Client: The target is a DUF1858 domain-containing protein from Aquificaceae: MTTIKITDDILLKELFELFPEARDILKEHGYSKIVELDIEDVVVDKLSLKGFLRLAGVGEEEFGSVVREIQSLYNKKLEEL

My starting minibinder is: QKIEEEEEREAIIIQIFTFFMRIFGEIVADALARENKESEEEVEKSVVKIYKKLASKLFKAIEKLLQ

Computed backbone of the complex, before any changes:
């Protein structure tokens, strides 16, 4: 049972490899636009989580809240294994 | 009428263009933050490659709107 700390400077590709359900979380914050424009393959290995949150209009004071939500759900998934 | 439809289409195109430029800006900012161990030549190559891929996708998205 090994957990990895998710920080806001993680690349989206790395985040989705670690915790695929994070993609659905980010869709609530506008990631669906990236999918609809067919640019996901250009974006995921170049853009960090914080870069995406800035693009989504999430205030920097709220970055920690989003990261903690993702970390909590990732930890919970690992506990269920 | 016809003028209103053209203005709405232009607004959508501007929104897509603006979104692509913001994406490009954030990707460049992330790349610059990570550049400490890369040569200037490799950073320049990476940025040009990203620009070309995004530009191609942008033109395809605009093309679909004009169909």
């Amino acid at each position: 049972m090994t957990t990895i700390k998710i920080t806001d400077d993680i690349l989206l590709k790395e985040l989705f490899e670690l915790f695929p359900e994070a993609r659905d979380i980010l869709k609530e914050h506008g990631y669906s636009k990236i999918v609809e424009l067919d640019i996901e393959d250009v974006v995921v290995d170049k853009l960090s989580l914080k870069g995406f949150l800035r693009l989504a209009g999430v205030g920097e004071e709220e970055f920690g809240s989003v990261v903690r939500e993702i970390q909590s759900l990732y930890n919970k998934k690992l506990e269920e294994l | 009428q016809k003028i209103e439809e053209e203005e709405e289409r232009e607004a959508i195109i501007i929104q897509i263009f603006t979104f692509f430029m913001r994406i490009f800006g954030e990707i460049v900012a992330d790349a610059l933050a990570r550049e400490n161990k890369e040569s200037e030549e490799e950073v320049e190559k990476s940025v040009v490659k990203i620009y070309k891929k995004l530009a191609s996708k942008l033109f395809k998205a605009i093309e679909k709107l004009l169909q």

How does it sit?

Consultant: All structures and outcomes here are computed predictions, not measurements. On the binder's first helix, F19, F20, I23 and I27 cover a largely hydrophobic patch including target I34, L37, I39, L47 and L55. Binder R22 hydrogen-bonds to target L55's backbone, E26 pairs with target R54, and D30 hydrogen-bonds to target S48. The second helix rests against target V42 and K46, with binder K57 forming salt bridges to target D38 and D41. Each mutant is built on and compared with the incumbent, the best design so far.

Client: What does R22->E do?

Consultant: It ranks about level, so the incumbent stays. Glutamate loses the hydrogen bond and most of the packing against target L55, which suggests those contacts are dispensable.

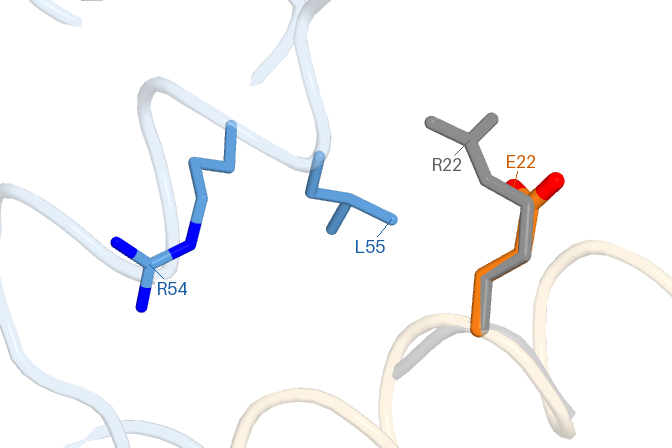
R22->E near target R54 and L55, with the old side chain gray, the new one orange and target residues blue. Each close-up shows one of several predicted models, with close polar atoms joined by dashes; the discussion ignores those that don't recur across predictions.

Client: And F20->M with R22->H?

Consultant: This mutant underperforms in silico, with no reliable placement on the target. Losing the ring against target L37 and I39 may matter, but the two changes cannot be separated.

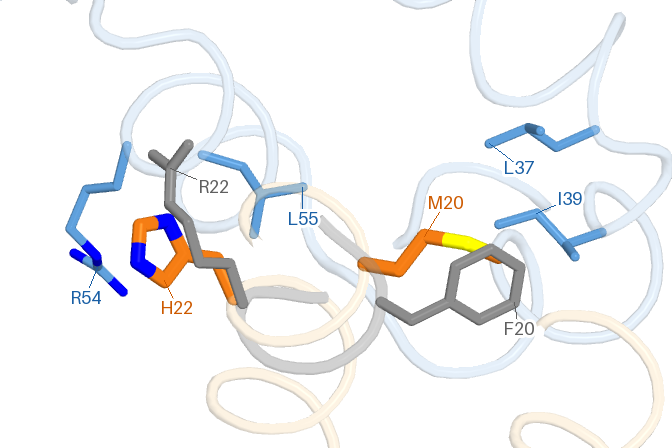
F20->M and R22->H, with target L37, I39, R54 and L55.

Client: F19->Y with I27->K?

Consultant: It ranks lower, and its pose is uncertain. Binder F19 packs against target K33, I34, L37 and L55, and I27 against target K46 and L47. A hydroxyl or positive charge may suit those surroundings poorly.

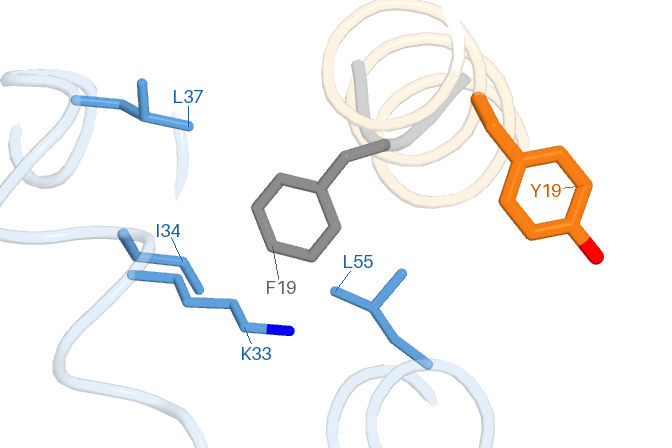
F19->Y laid onto the earlier design's pose, with target K33, I34, L37 and L55.

Client: F17->I with I50->V?

Consultant: The pair outperforms in silico and becomes the incumbent. Position 17 has no steady target contact either way, and the smaller valine still meets target K46. Binder S46 gains a hydrogen bond to that lysine and binder L54 reaches target I39, while binder K57 loses target D41 and V42. The second helix may settle differently, through either change.

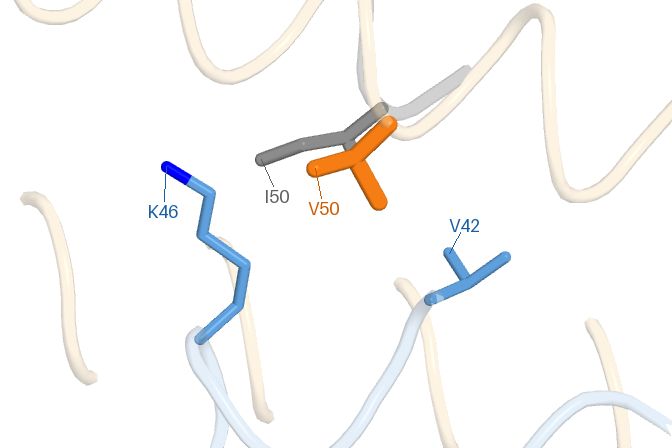
I50->V beside target V42 and K46.

Client: E6->P with K37->G?

Consultant: They are predicted to strengthen binding, and both are kept. Neither position holds a target contact before or after, so contacts don't explain it. Proline early in a helix and glycine in a loop might favor the binder's own fold.

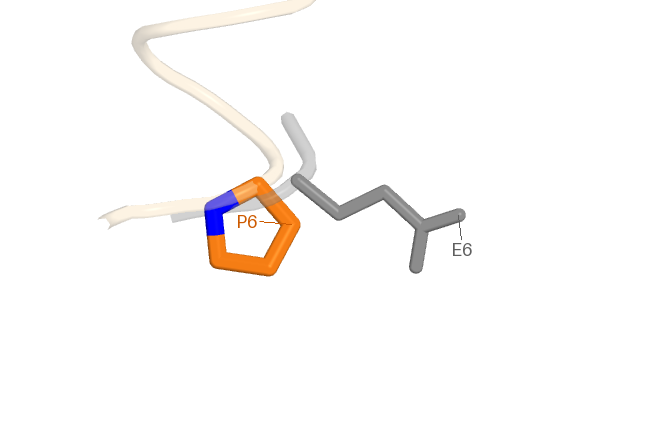
E6->P, with no target residue close enough to draw.

Client: F19->T with I27->L?

Consultant: That ranks far lower and has no dependable pose. Threonine probably cannot fill the ring's space by target I34 and L37, though leucine could also fit differently against target L47.

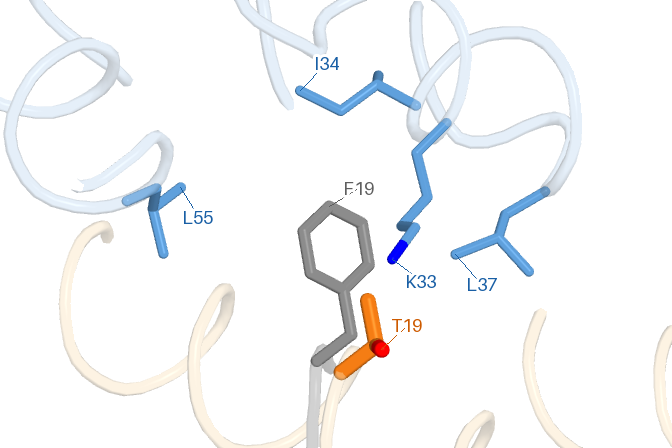
F19->T with target K33, I34, L37 and L55.

Client: R22->K with R34->E?

Consultant: I expect a weaker binder. Lysine loses the hydrogen bond to target L55 and only grazes it. Glutamate gives up faint contacts with target L11 and K46, and binder D30 stops packing against target S48. Since position 22 tolerates a similar loss alone, I suspect R34->E.

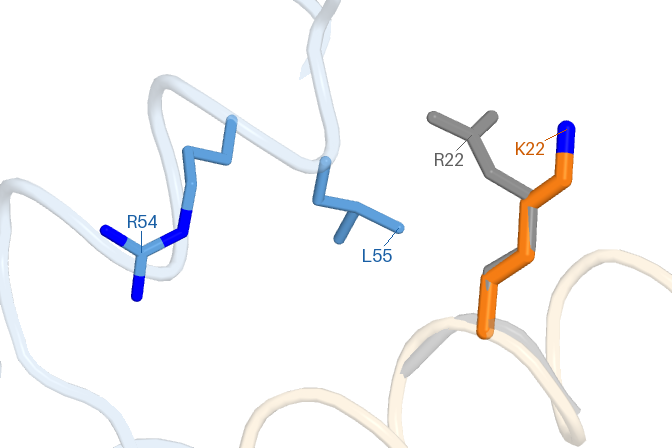
R22->K near target R54 and L55.

Client: D30->N with V50->F?

Consultant: Together they are predicted to weaken binding. Asparagine trades the hydrogen bonds to target S48 for one to target K46's backbone. Phenylalanine adds contact with target V42, but binder L54 loses it, and binder F19 leaves target L55. Either the missing carboxylate or the added bulk could be responsible.

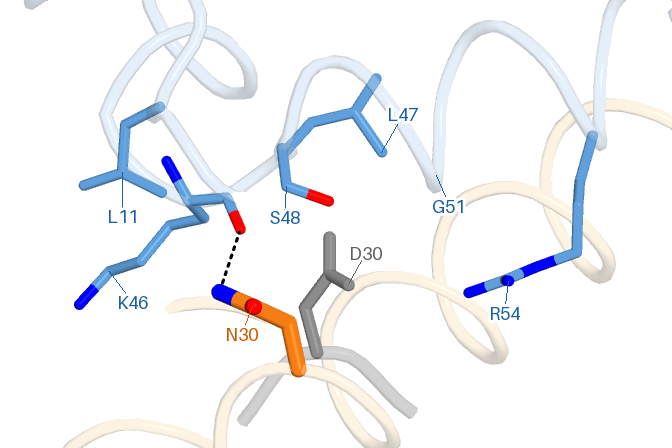
D30->N among target K46, L47, S48, G51 and R54.

Client: F19->L with E26->Y?

Consultant: The mutant ranks lower. Leucine keeps only target L37 from the ring's contacts. Tyrosine lies against target R54 and L55 but cannot replace glutamate's salt bridge to R54. Both losses plausibly count.

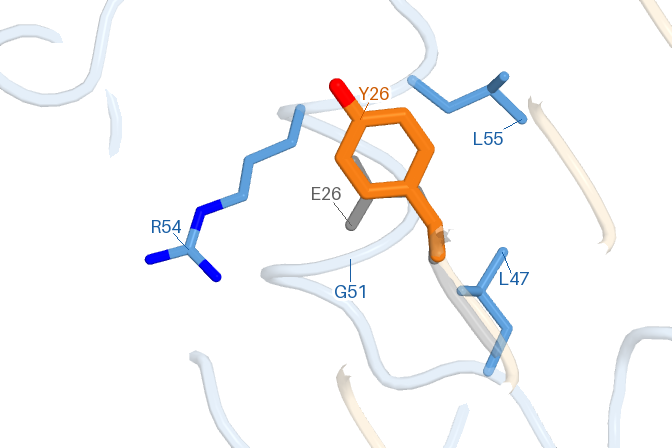
E26->Y with target L47, G51, R54 and L55.

Client: I16->V with R34->E?

Consultant: It underperforms in silico. Position 16 just brushes target L37 with either residue. Glutamate again drops the light contacts with target L11 and K46, and binder D30 again loses its packing on target S48, adding to the case against R34->E.

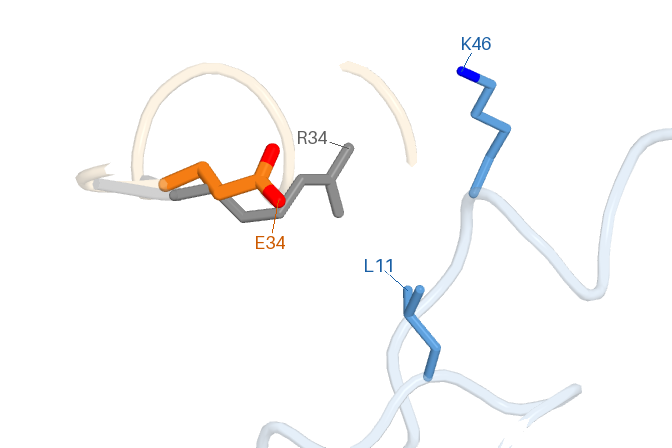
R34->E near target L11 and K46.

Client: D30->S with K57->F?

Consultant: This is expected to be a much weaker binder, and no pose is trustworthy. It removes the carboxylate that bonds to target S48 and the positive charge facing target D38 and D41, probably loosening two polar anchors at once.

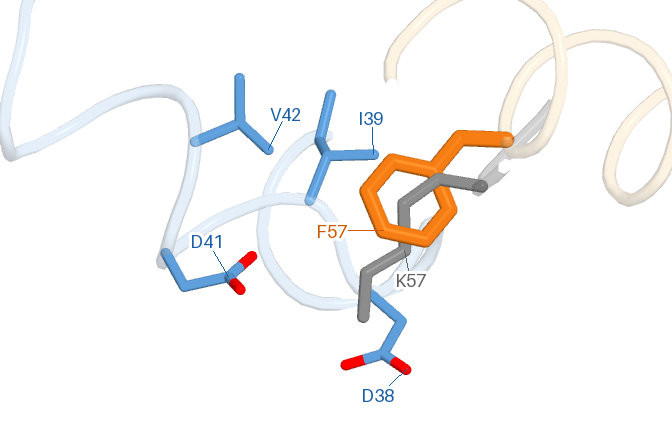
K57->F with target D38, I39, D41 and V42.

Client: F19->Y with R22->T?

Consultant: It ranks below the incumbent. Tyrosine keeps most of the ring's contacts but loses target I34, while threonine touches target L55 without the hydrogen bond. The hydroxyl may keep the ring from seating fully, though that change is not isolated.

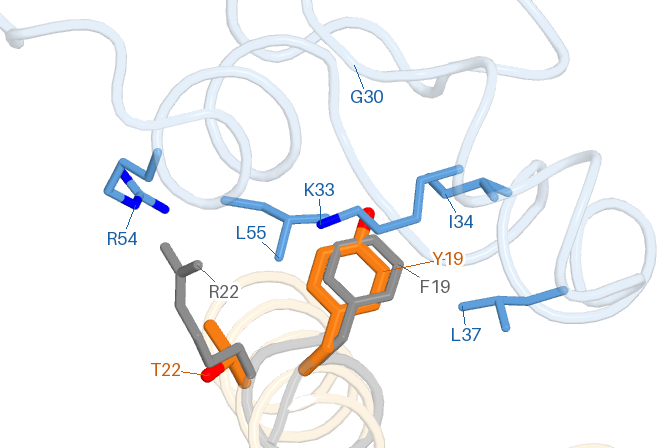
F19->Y and R22->T with target K33, I34, L37, R54 and L55.

Client: A29->R with K49->N?

Consultant: This one ranks higher and takes over as incumbent. Arginine reaches target R54, which alanine does not, but brings like charges together. Position 49 stays clear of the target. The contacts offer no clear explanation.

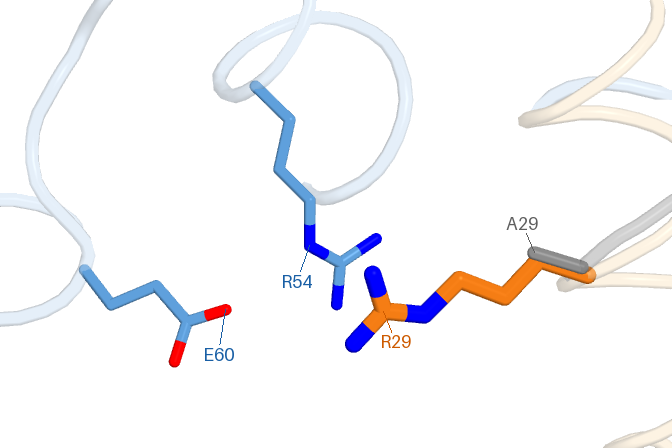
A29->R near target R54 and E60.

Client: I23->L with R29->N?

Consultant: The ranking hardly moves, so neither is kept. Leucine adds target V43 to its L55 contact, asparagine lets go of target R54, and binder F19 loses target I34. Arginine at 29 seems inessential, unless the effects cancel.

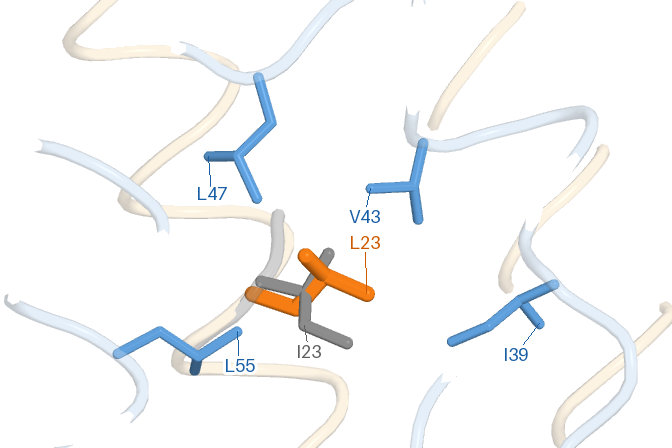
I23->L with target I39, V43, L47 and L55.

Client: R22->F with I27->P?

Consultant: It underperforms badly in silico, without a credible pose. Phenylalanine cannot make arginine's hydrogen bond to target L55, but I suspect the proline more, since it can kink the helix where it meets target K46 and L47.

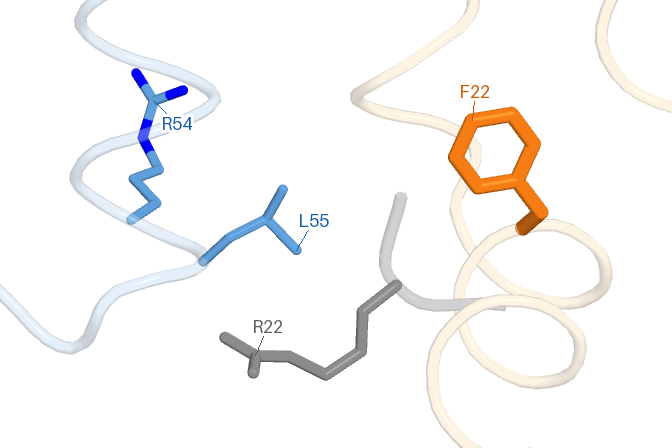
R22->F laid onto the earlier design's pose, near target R54 and L55.

Client: F19->M with L54->R?

Consultant: Predicted binding is much weaker, and the placement is unreliable. A flexible chain replaces the ring against target K33, I34 and L37, and a charge replaces leucine against the hydrophobic target I39 and V42. Either could disrupt packing.

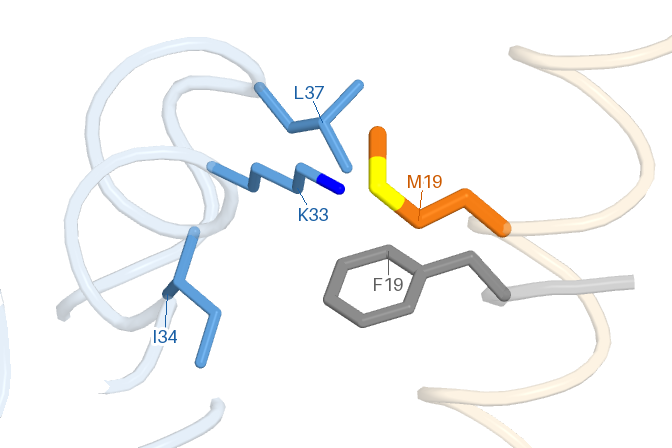
F19->M with target K33, I34 and L37.

Client: R34->W with K57->N?

Consultant: It ranks far lower. Tryptophan merely skims target D9 instead of L11 and K46, and binder D30 loses its packing on target S48. Asparagine keeps the hydrogen bond to target D38's backbone but not the salt bridge, suggesting the charge matters, although position 34 may share the cost.

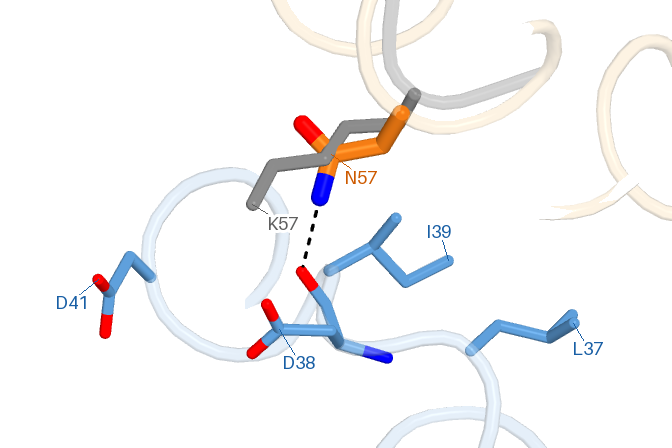
K57->N with target L37, D38, I39 and D41.

Client: E4->L with D30->E?

Consultant: They perform about the same in silico, and the incumbent stands. Position 4 makes no steady contact either way. Glutamate preserves the bonds to target S48, and adds one to target G51's backbone and a salt bridge to target R54. Either acid seems to serve.

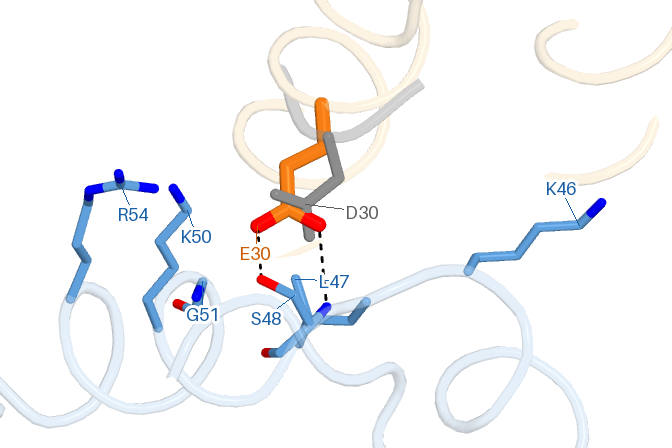
D30->E with target S48, G51 and R54.

Client: I23->A?

Consultant: It is expected to be a stronger binder and becomes the incumbent. Alanine still touches target L55, and binder I27 now reaches target V43. The smaller side chain may let the helix sit closer.

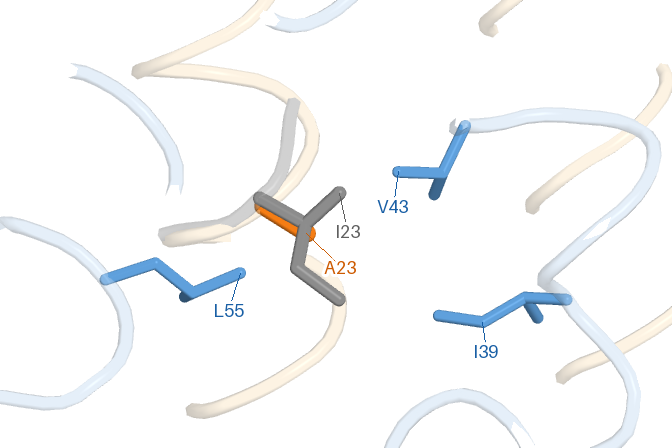
I23->A with target I39, V43 and L55.

Client: Which design is best overall?

Consultant: That one, carrying E6->P, F17->I, I23->A, A29->R, K37->G, K49->N and I50->V. It ranks far above the start, with a confidently predicted interface: QKIEEPEEREAIIIQIITFFMRAFGEIVRDALARENGESEEEVEKSVVNVYKKLASKLFKAIEKLLQ

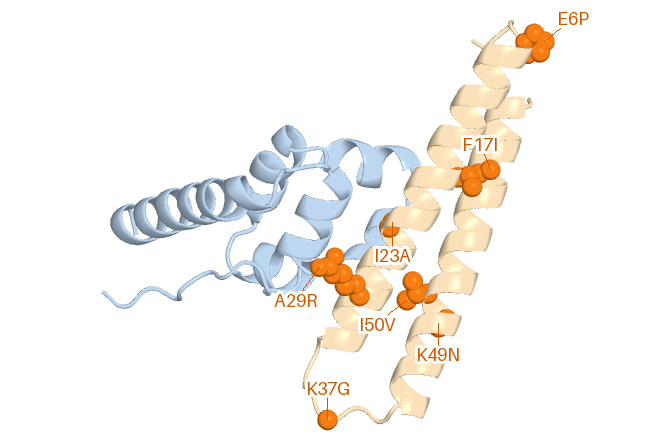
The final complex, with the target pale blue, the binder pale orange and side chains that differ from the start as orange spheres.

Client: What does this target want from a binder?

Consultant: The predictions favor a hydrophobic center with polar anchors around it. That means phenylalanines at binder 19 and 20 against target I34, L37, I39 and L55, isoleucine at 27 by target V43 and L47, and leucine at 54 over target I39 and V42. Small side chains do well at binder 23 and 50, although only alanine at 23 is supported by a lone change.

Around that center, they favor glutamate at binder 26 for target R54, either acid at 30 for target S48, and lysine at 57 for target D38 and D41. Arginine looks worth keeping at binder 34, but less critical at 22 and 29.

Avoid replacing binder F19, putting charge or proline into the hydrophobic center, or stripping the anchors of their charges. Those cautions are inferences, because each rests on paired changes.